# Fitting a nanobody to a charged face of dihydroneopterin aldolase

Charged side chains are comfortable in water, and a binder that covers them must offer something in return. That was the problem posed by this site on dihydroneopterin aldolase from Euryarchaeota: a stretch of β-strands, bordered by helices and a loop, where acidic and basic residues sit among small nonpolar groups and aromatic rings. All the structures and binding outcomes described here were computed, and nothing was measured.

Target sequence: MITDRERAAFEAGIKLGALYHQWVGVPVSRESASSLEKAIENAHIQQPYMTDIAVRLDRELMIPNSFGYSELSGLMLDVELTVRVNEASCHACIAREGEYPMMRIEWIDEDTEIPNP

Starting nanobody: EVQLQASGGGLVQPGGSLRLSCAASGISLSRLIMSWYRQAPGKQREVVATILPRGITSYQDSVEGRFTISRDMAKNTVYLQMNSLKPEDTAVYFCNAENKARGNADYWGQGTQVTVSS

Co-folded model of the target and the binder:
Amino acid sequence: MITDRERAAFEAGIKLGALYHQWVGVPVSRESASSLEKAIENAHIQQPYMTDIAVRLDRELMIPNSFGYSELSGLMLDVELTVRVNEASCHACIAREGEYPMMRIEWIDEDTEIPNP
Amino acid sequence: EVQLQASGGGLVQPGGSLRLSCAASGISLSRLIMSWYRQAPGKQREVVATILPRGITSYQDSVEGRFTISRDMAKNTVYLQMNSLKPEDTAVYFCNAENKARGNADYWGQGTQVTVSS
Repeated sequence: MITDRERAAFEAGIKLGALYHQWVGVPVSRESASSLEKAIENAHIQQPYMTDIAVRLDRELMIPNSFGYSELSGLMLDVELTVRVNEASCHACIAREGEYPMMRIEWIDEDTEIPNP
Repeated sequence: EVQLQASGGGLVQPGGSLRLSCAASGISLSRLIMSWYRQAPGKQREVVATILPRGITSYQDSVEGRFTISRDMAKNTVYLQMNSLKPEDTAVYFCNAENKARGNADYWGQGTQVTVSS
């Protein structure tokens, strides 16, 4: 039987993978980074099970080409998100580890208290 | 019980700096979304800066580059370093803690007054 904790972890992985592959390669600059961060957050918070998301792009890795922009790389991504499936929640991230954009589960919680109706 | 204690406000001249502190007790910061809000007289309370559990930060456009939110996990404290202060930064500043994992529990500290005036 698949538990809500397992479903929450699975959904978190799907959301991280979708974010990574939808945005890596997009043109970005230090001037446009704030707008792009908000656009990514707004686009992904709409997805089922999402409860919160935060995205920062590492401006120090934005080395402009001759046209003044760079391509968003996986190493630029700092992402945190939480998904909730019933009483279970999963907090997960994309973060740079050395030269690799690592995706991790940070924790899984289960709320065993019945919420006030 | 959870308590948030904000401090560090005061009167400062334009261009000056202040550091606000928000000490938490009764709960660990490690899984909380922490924010600083401010409310100027006659205006609605607005978010100024946020730090998420992994340490990702976000800022209101008007303060980005001037304000820095940070935390010290050993002291269970969140800070707001405010530089290049302007008269429009005058407000009561509040710290907020949010725990989405526990049914969206939400905690507020008492405000601390920041006044930027010549």

Residues are numbered sequentially along each chain, without an antibody numbering scheme. A script chose the mutations, all in the nanobody. Each variant was compared with the parent sequence, the best design up to that point, and replaced it only if predicted to bind better. The starting nanobody could not be placed reliably on the target.

## 1. P53V

P53V, in CDR2, was predicted to diminish binding. Valine is nonpolar like proline but lacks the ring that restrains the backbone, so loop shape may have mattered. Neither version had a dependable binding geometry against which to check that idea.

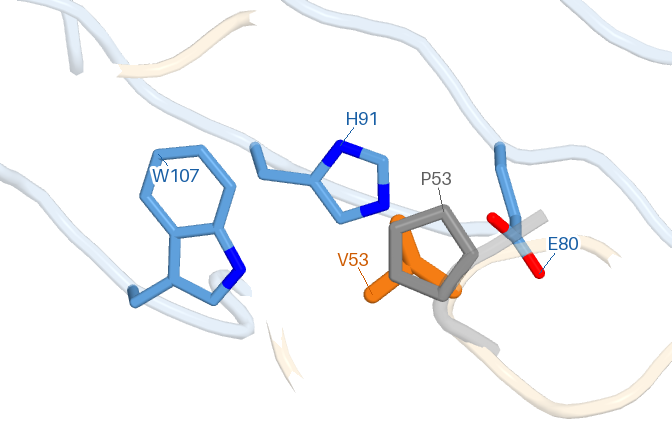
P53V near target Glu80, His91 and Trp107, with the old side chain in gray, the new one in orange and target residues in blue. Each close-up shows one of several predicted models, with close polar atoms joined by dashes; a bond that most other predictions lack is treated as absent in the text.

## 2. K100Q

With K100Q in CDR3, predicted binding stayed about level. Glutamine removed a positive charge while keeping a long polar side chain. The nanobody's placement remained uncertain, and the parent sequence stood.

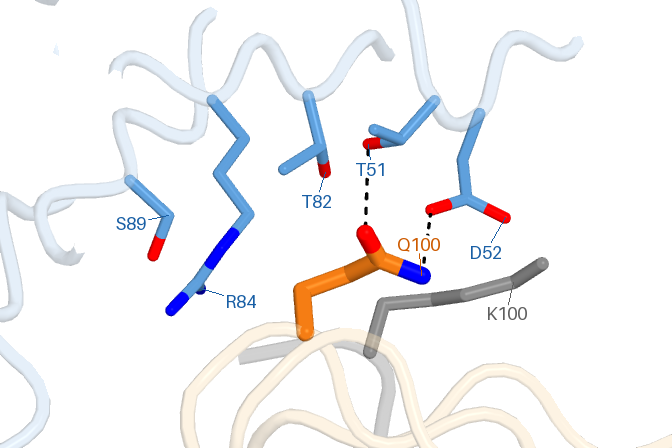
K100Q with target Thr51, Asp52, Thr82, Arg84 and Ser89.

## 3. R54I

The CDR2 variant R54I was a poorer predicted binder. It exchanged a long, positively charged side chain for a branched hydrocarbon. That could be costly on a surface rich in acids, although neither model was reliable enough to identify a lost partner.

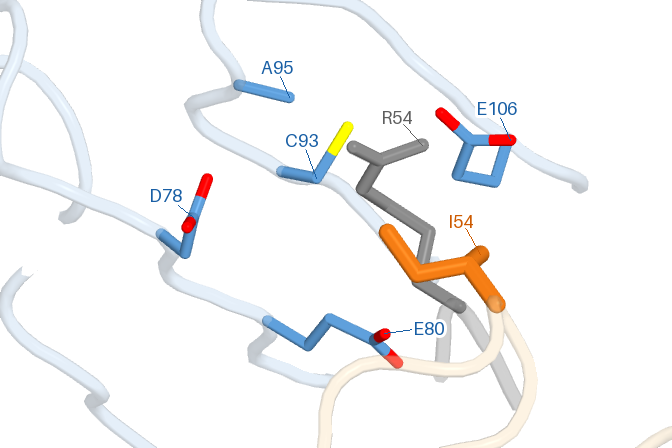
R54I with target Asp78, Glu80, Cys93, Ala95 and Glu106.

## 4. R31K

R31K, in CDR1, was expected to be a weaker binder. Lysine preserved the charge but replaced arginine's broad, flat guanidinium group with a compact amine. Shape or reach may therefore have counted, though there were no trustworthy contacts to compare.

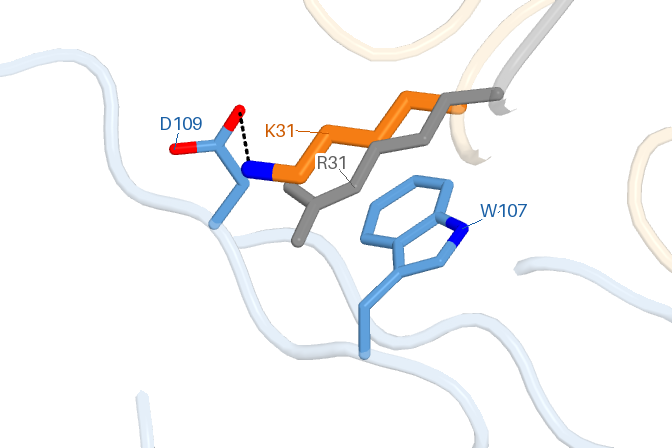
R31K with target Trp107 and Asp109.

## 5. R54N

R54N was predicted to diminish binding. Asparagine is polar, but short and neutral. Together with the isoleucine result, this suggested that CDR2 position 54 benefited from length or charge. How the nanobody sat on the target was still unresolved.

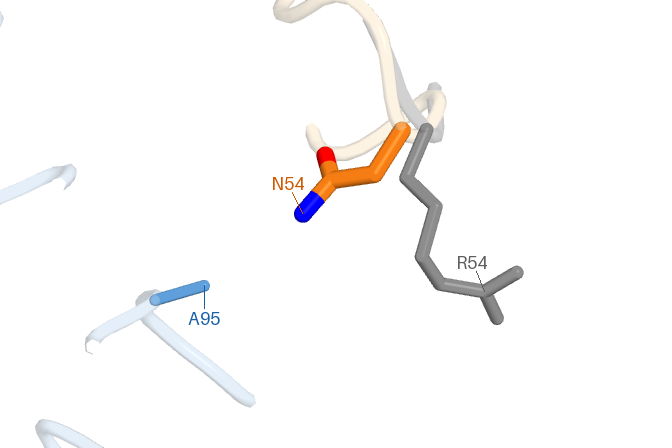
R54N with target Ala95, the old binder superimposed on the new pose.

## 6. L52R

L52R, in CDR2, was predicted to boost binding greatly. With leucine, the nanobody had lacked a well-defined position. With arginine it acquired one, and the new side chain lay against target Asp52, Ala54 and Glu80, forming a salt bridge with Asp52.

Arginine combines a hydrocarbon stem that can rest on a surface with a tip that can pair with a carboxylate. Leucine offers only the hydrocarbon, which plausibly explains the difference. L52R joined the parent sequence.

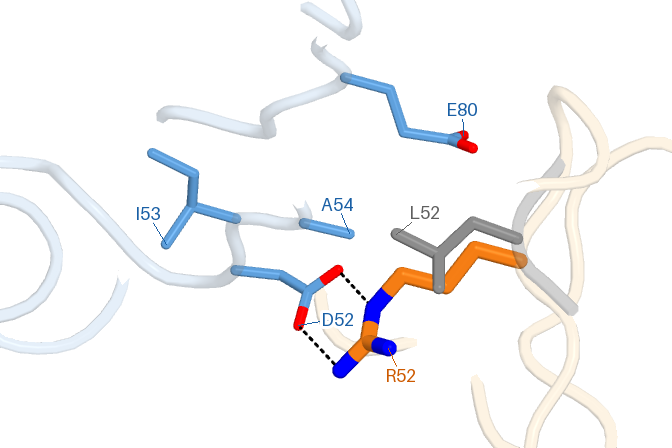
L52R with target Asp52, Ile53, Ala54 and Glu80.

## 7. R31I

R31I made a much poorer predicted binder. In the new parent sequence, CDR1's Arg31 rested against target Trp107 and formed a salt bridge with Asp109. Isoleucine cannot pair with an acid, and the variant no longer had a reliable placement. Arg31 appeared to help anchor the whole interface.

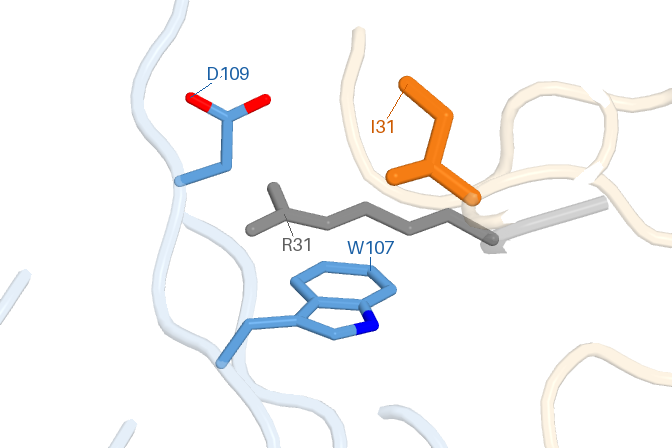
R31I with target Trp107 and Asp109.

## 8. R31S

Predicted binding fell sharply with R31S. The small serine only grazed target Trp107, and the salt bridge to Asp109 was gone.

The losses spread: nanobody Pro53 came away from Trp107, Arg54 lost its salt bridge to target Glu106, and Lys100 left target Asp52. A new ion pair between nanobody Glu64 and target Lys38 evidently did not compensate.

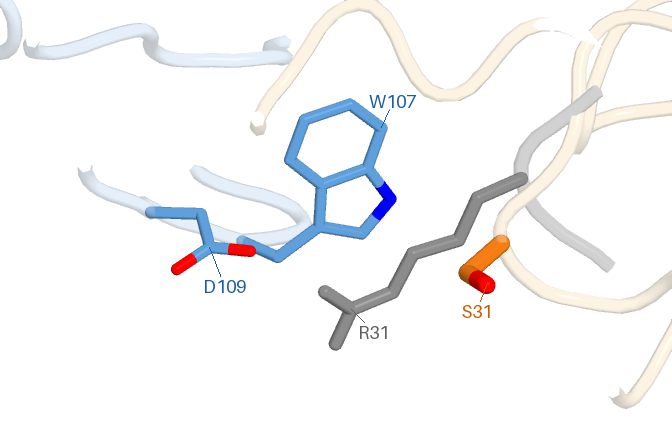
R31S with target Trp107 and Asp109.

## 9. R54Y

R54Y was expected to be a weaker binder. The parent's Arg54 made a backbone hydrogen bond to target Glu80, lay against Glu80, Cys93 and Glu106, and formed a salt bridge with Glu106. Tyrosine kept everything but the salt bridge and also reached Ala95.

Elsewhere, nanobody Gly55 gained a backbone hydrogen bond to Glu80, while Ala101 gained contact with target Trp107 and Pro53 lost it. The missing positive charge was a likely cause of the decline, consistent with the isoleucine and asparagine results.

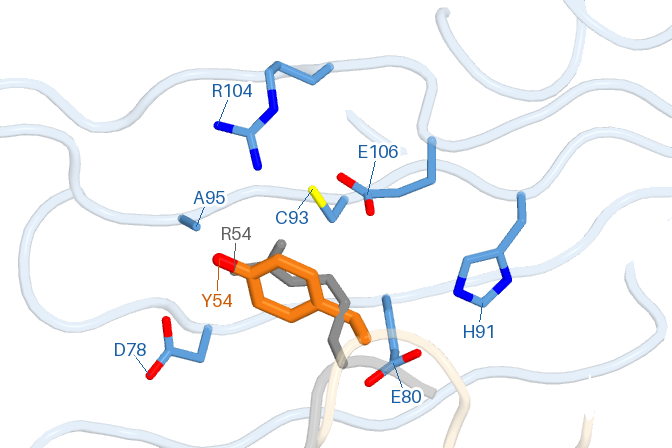
R54Y with target Asp78, Glu80, His91, Cys93, Ala95, Arg104 and Glu106.

## 10. A101D

A101D, in CDR3, left predicted binding essentially unchanged. Alanine had made only a backbone hydrogen bond to target Arg84. Aspartate kept it, added hydrogen bonds to Ser89 and Trp107, and touched both residues and Asp109. Nanobody Lys100 also gained contact with target Thr82.

However, the new carboxylate sat close to that of Asp109. Repulsion and the cost of shedding water may have offset the added bonds, and the mutation was not kept.

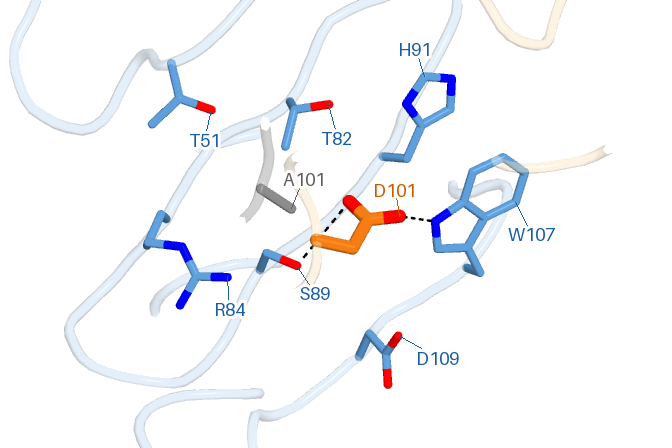
A101D with target Thr51, Thr82, Arg84, Ser89, His91, Trp107 and Asp109.

## 11. R31Y

The R31Y variant was a far poorer predicted binder. Arginine's contact with target Trp107 and salt bridge to Asp109 gave way to a complex with no dependable geometry. An aromatic ring might seem a natural neighbor for tryptophan, but it carries no charge for the aspartate. Given the earlier lysine result, this position seemed to need arginine's shape as well as its charge.

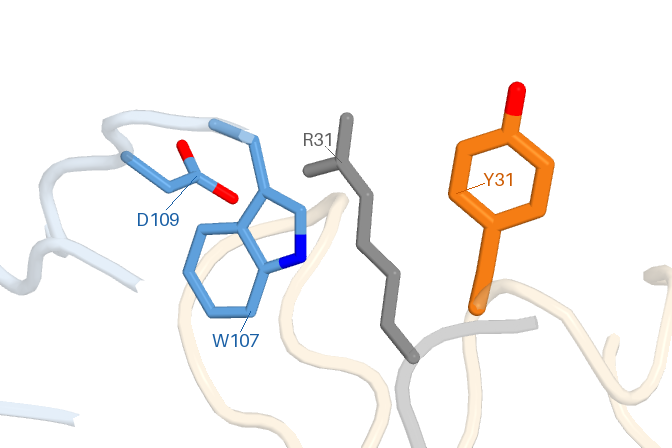
R31Y with target Trp107 and Asp109.

## 12. P53N

P53N was predicted to diminish binding substantially. Asparagine touched the same target residues as proline, His91 and Trp107, but its CDR2 neighbors suffered: Arg52 lost its close fit against target Asp52, and Ile56 against target Val79.

Since valine had also fared worse here, a reasonable inference was that proline's rigid ring held the loop in a shape that positioned the surrounding side chains.

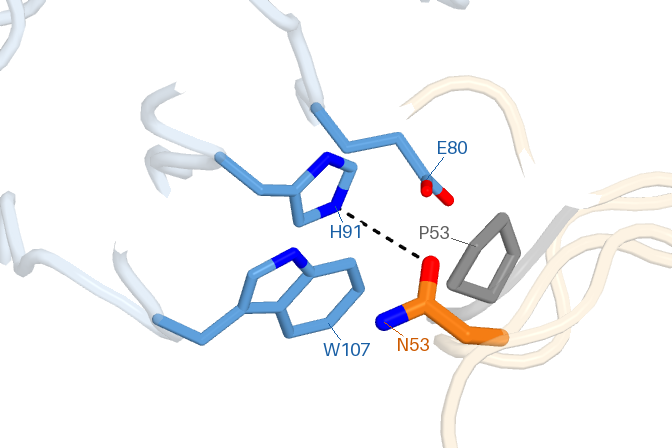
P53N with target Glu80, His91 and Trp107.

## 13. R54K

R54K was about as good a predicted binder as the parent sequence. Lysine retained the backbone hydrogen bond to target Glu80, the contacts with Glu80 and Glu106, and the Glu106 salt bridge. Contact with Cys93 disappeared, while nanobody Gly55 added a backbone hydrogen bond to Glu80.

Isoleucine, asparagine and tyrosine had all fallen short here, so positive charge on a long side chain looked like the important feature. With no clear gain, arginine stayed.

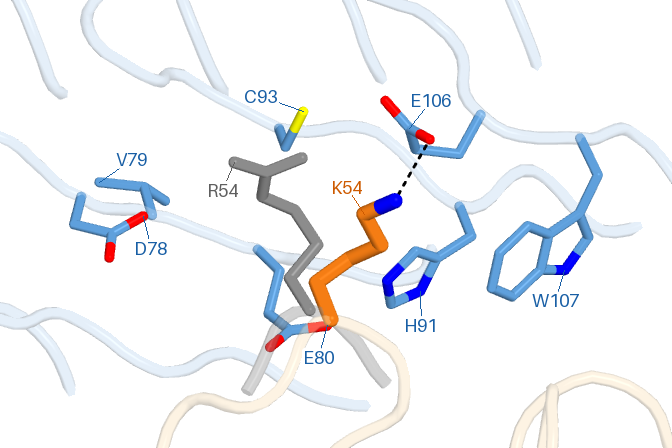
R54K with target Asp78, Val79, Glu80, His91, Cys93, Glu106 and Trp107.

## 14. R102Q

Predicted binding hardly moved with R102Q in CDR3. Arginine had rested against target Asp111, whereas glutamine merely brushed Asp111 and Arg84. Nanobody Arg54 also fitted less closely against target Glu106. Position 102 apparently contributed little in this parent sequence, which was retained.

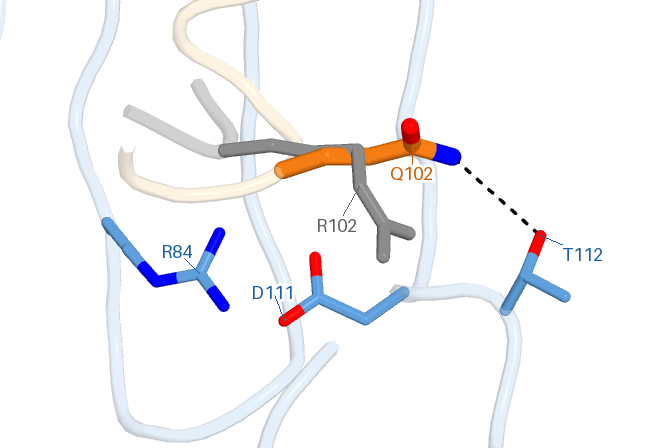
R102Q with target Arg84, Asp111 and Thr112.

## 15. A101Q

A101Q was expected to be neither a stronger nor a weaker binder. Alanine's backbone hydrogen bond to target Arg84 was replaced by glutamine's contact with Asp109, and nanobody Lys100 gained contact with target Thr82. As with aspartate, rearranging this part of CDR3 brought no net benefit, so alanine remained.

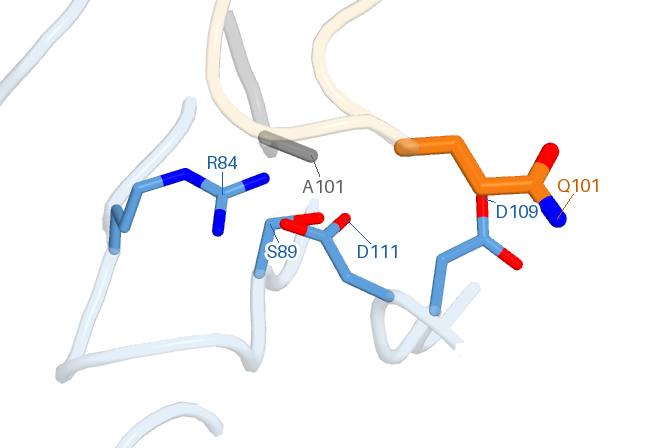
A101Q with target Arg84, Ser89, Asp109 and Asp111, the old binder superimposed on the new pose.

## 16. K100E

K100E reversed a CDR3 charge with no appreciable effect on predicted binding. Lysine had lain against target Asp52. Glutamate instead sat against Thr82, hydrogen-bonded to Thr82 and His91, and made backbone hydrogen bonds to Arg84 and Ser89. Nanobody Ala101 reached target Asp109, and Arg102 gained a backbone hydrogen bond to target Asp111.

The loop seemed able to find alternative partners of similar worth. The parent sequence kept its lysine.

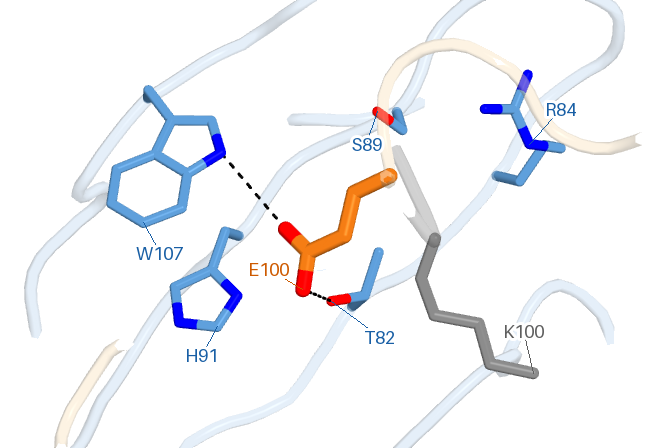
K100E with target Thr82, Arg84, Ser89, His91 and Trp107, the old binder superimposed on the new pose.

## 17. S58K

S58K, in CDR2, was predicted to boost binding. Serine had made no lasting contact with the target. The longer lysine formed salt bridges with Glu37 and Glu41 on a target helix and a hydrogen bond to the backbone of Val55.

It also came near the positive charge of target Arg56, but the acidic partners apparently outweighed that repulsion. S58K was carried forward alongside L52R.

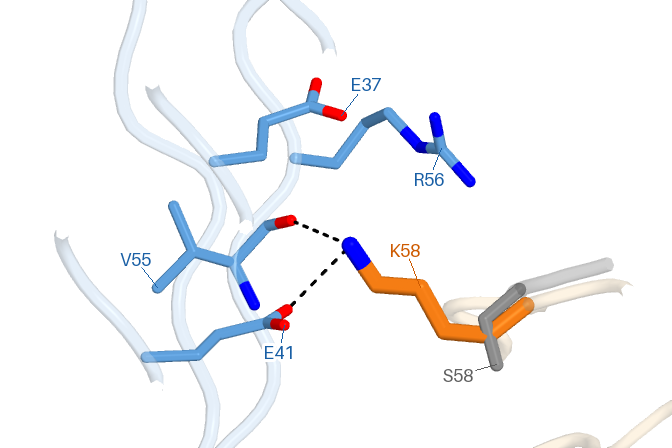
S58K with target Glu37, Glu41, Val55 and Arg56.

## 18. I33A

The CDR1 variant I33A was a better predicted binder. Isoleucine had pressed against target Asp52, while alanine made no persistent contact. Nanobody Thr57 also lost a backbone hydrogen bond to target Arg56.

These losses did not explain the gain. One possibility was that removing a bulky hydrocarbon beside Asp52 left more room for water or for its salt-bridge partner, nanobody Arg52. I33A was kept.

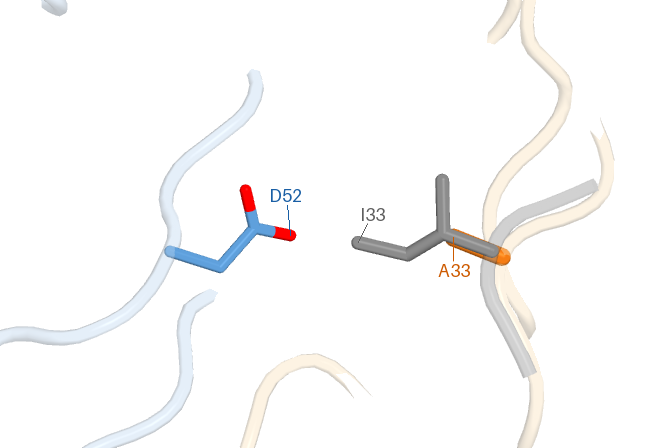
I33A with target Asp52.

## What this target wants from a binder

The best design was I33A/L52R/S58K. It was expected to be a much stronger binder than the starting nanobody, and its interface was modelled with confidence.

Final nanobody: EVQLQASGGGLVQPGGSLRLSCAASGISLSRLAMSWYRQAPGKQREVVATIRPRGITKYQDSVEGRFTISRDMAKNTVYLQMNSLKPEDTAVYFCNAENKARGNADYWGQGTQVTVSS

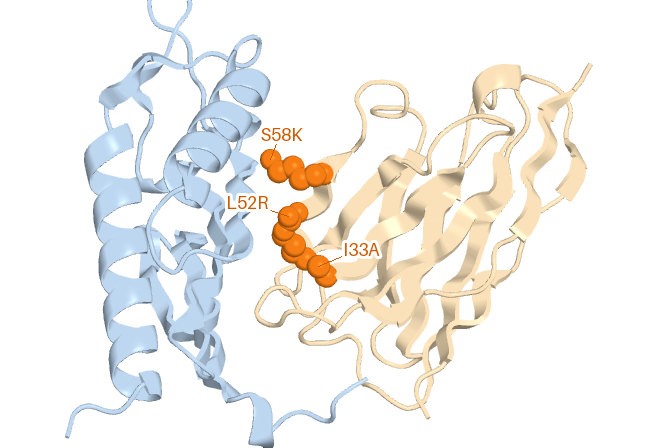
The whole final complex, with the target in pale blue, the binder in pale orange and the side chains that differ from the start as orange spheres.

Above all, the predictions favored long, positive side chains that reached particular target acids. CDR2 carried most of these: arginine at 52 for Asp52, arginine or lysine at 54 for Glu106, and lysine at 58 for Glu37 and Glu41. In CDR1, position 31 favored arginine specifically, lying against target Trp107 and pairing with Asp109.

Shape mattered too. Proline was preferred at nanobody position 53, against target His91 and Trp107, and alanine over isoleucine at 33. In the final model, nanobody Ile56 lay across the target's strands and framework Asp61 paired with target Lys38, but neither position was varied.

CDR3 was more permissive, with every substitution tried at 100, 101 and 102 roughly neutral. In the final complex, its Arg102 formed a salt bridge with target Asp111 and hydrogen bonds to the loop from Ile114 to Asn116, while Tyr107 rested on target Pro117. The value of those contacts was not tested in that design.

The predictions argued against replacing the nanobody's Arg31 or Pro53, removing the charge at 54, or keeping isoleucine at 33 beside the target's Asp52. They gave no reward for extra CDR3 hydrogen bonds, and favored making room for well-placed charge pairs across CDR1 and CDR2.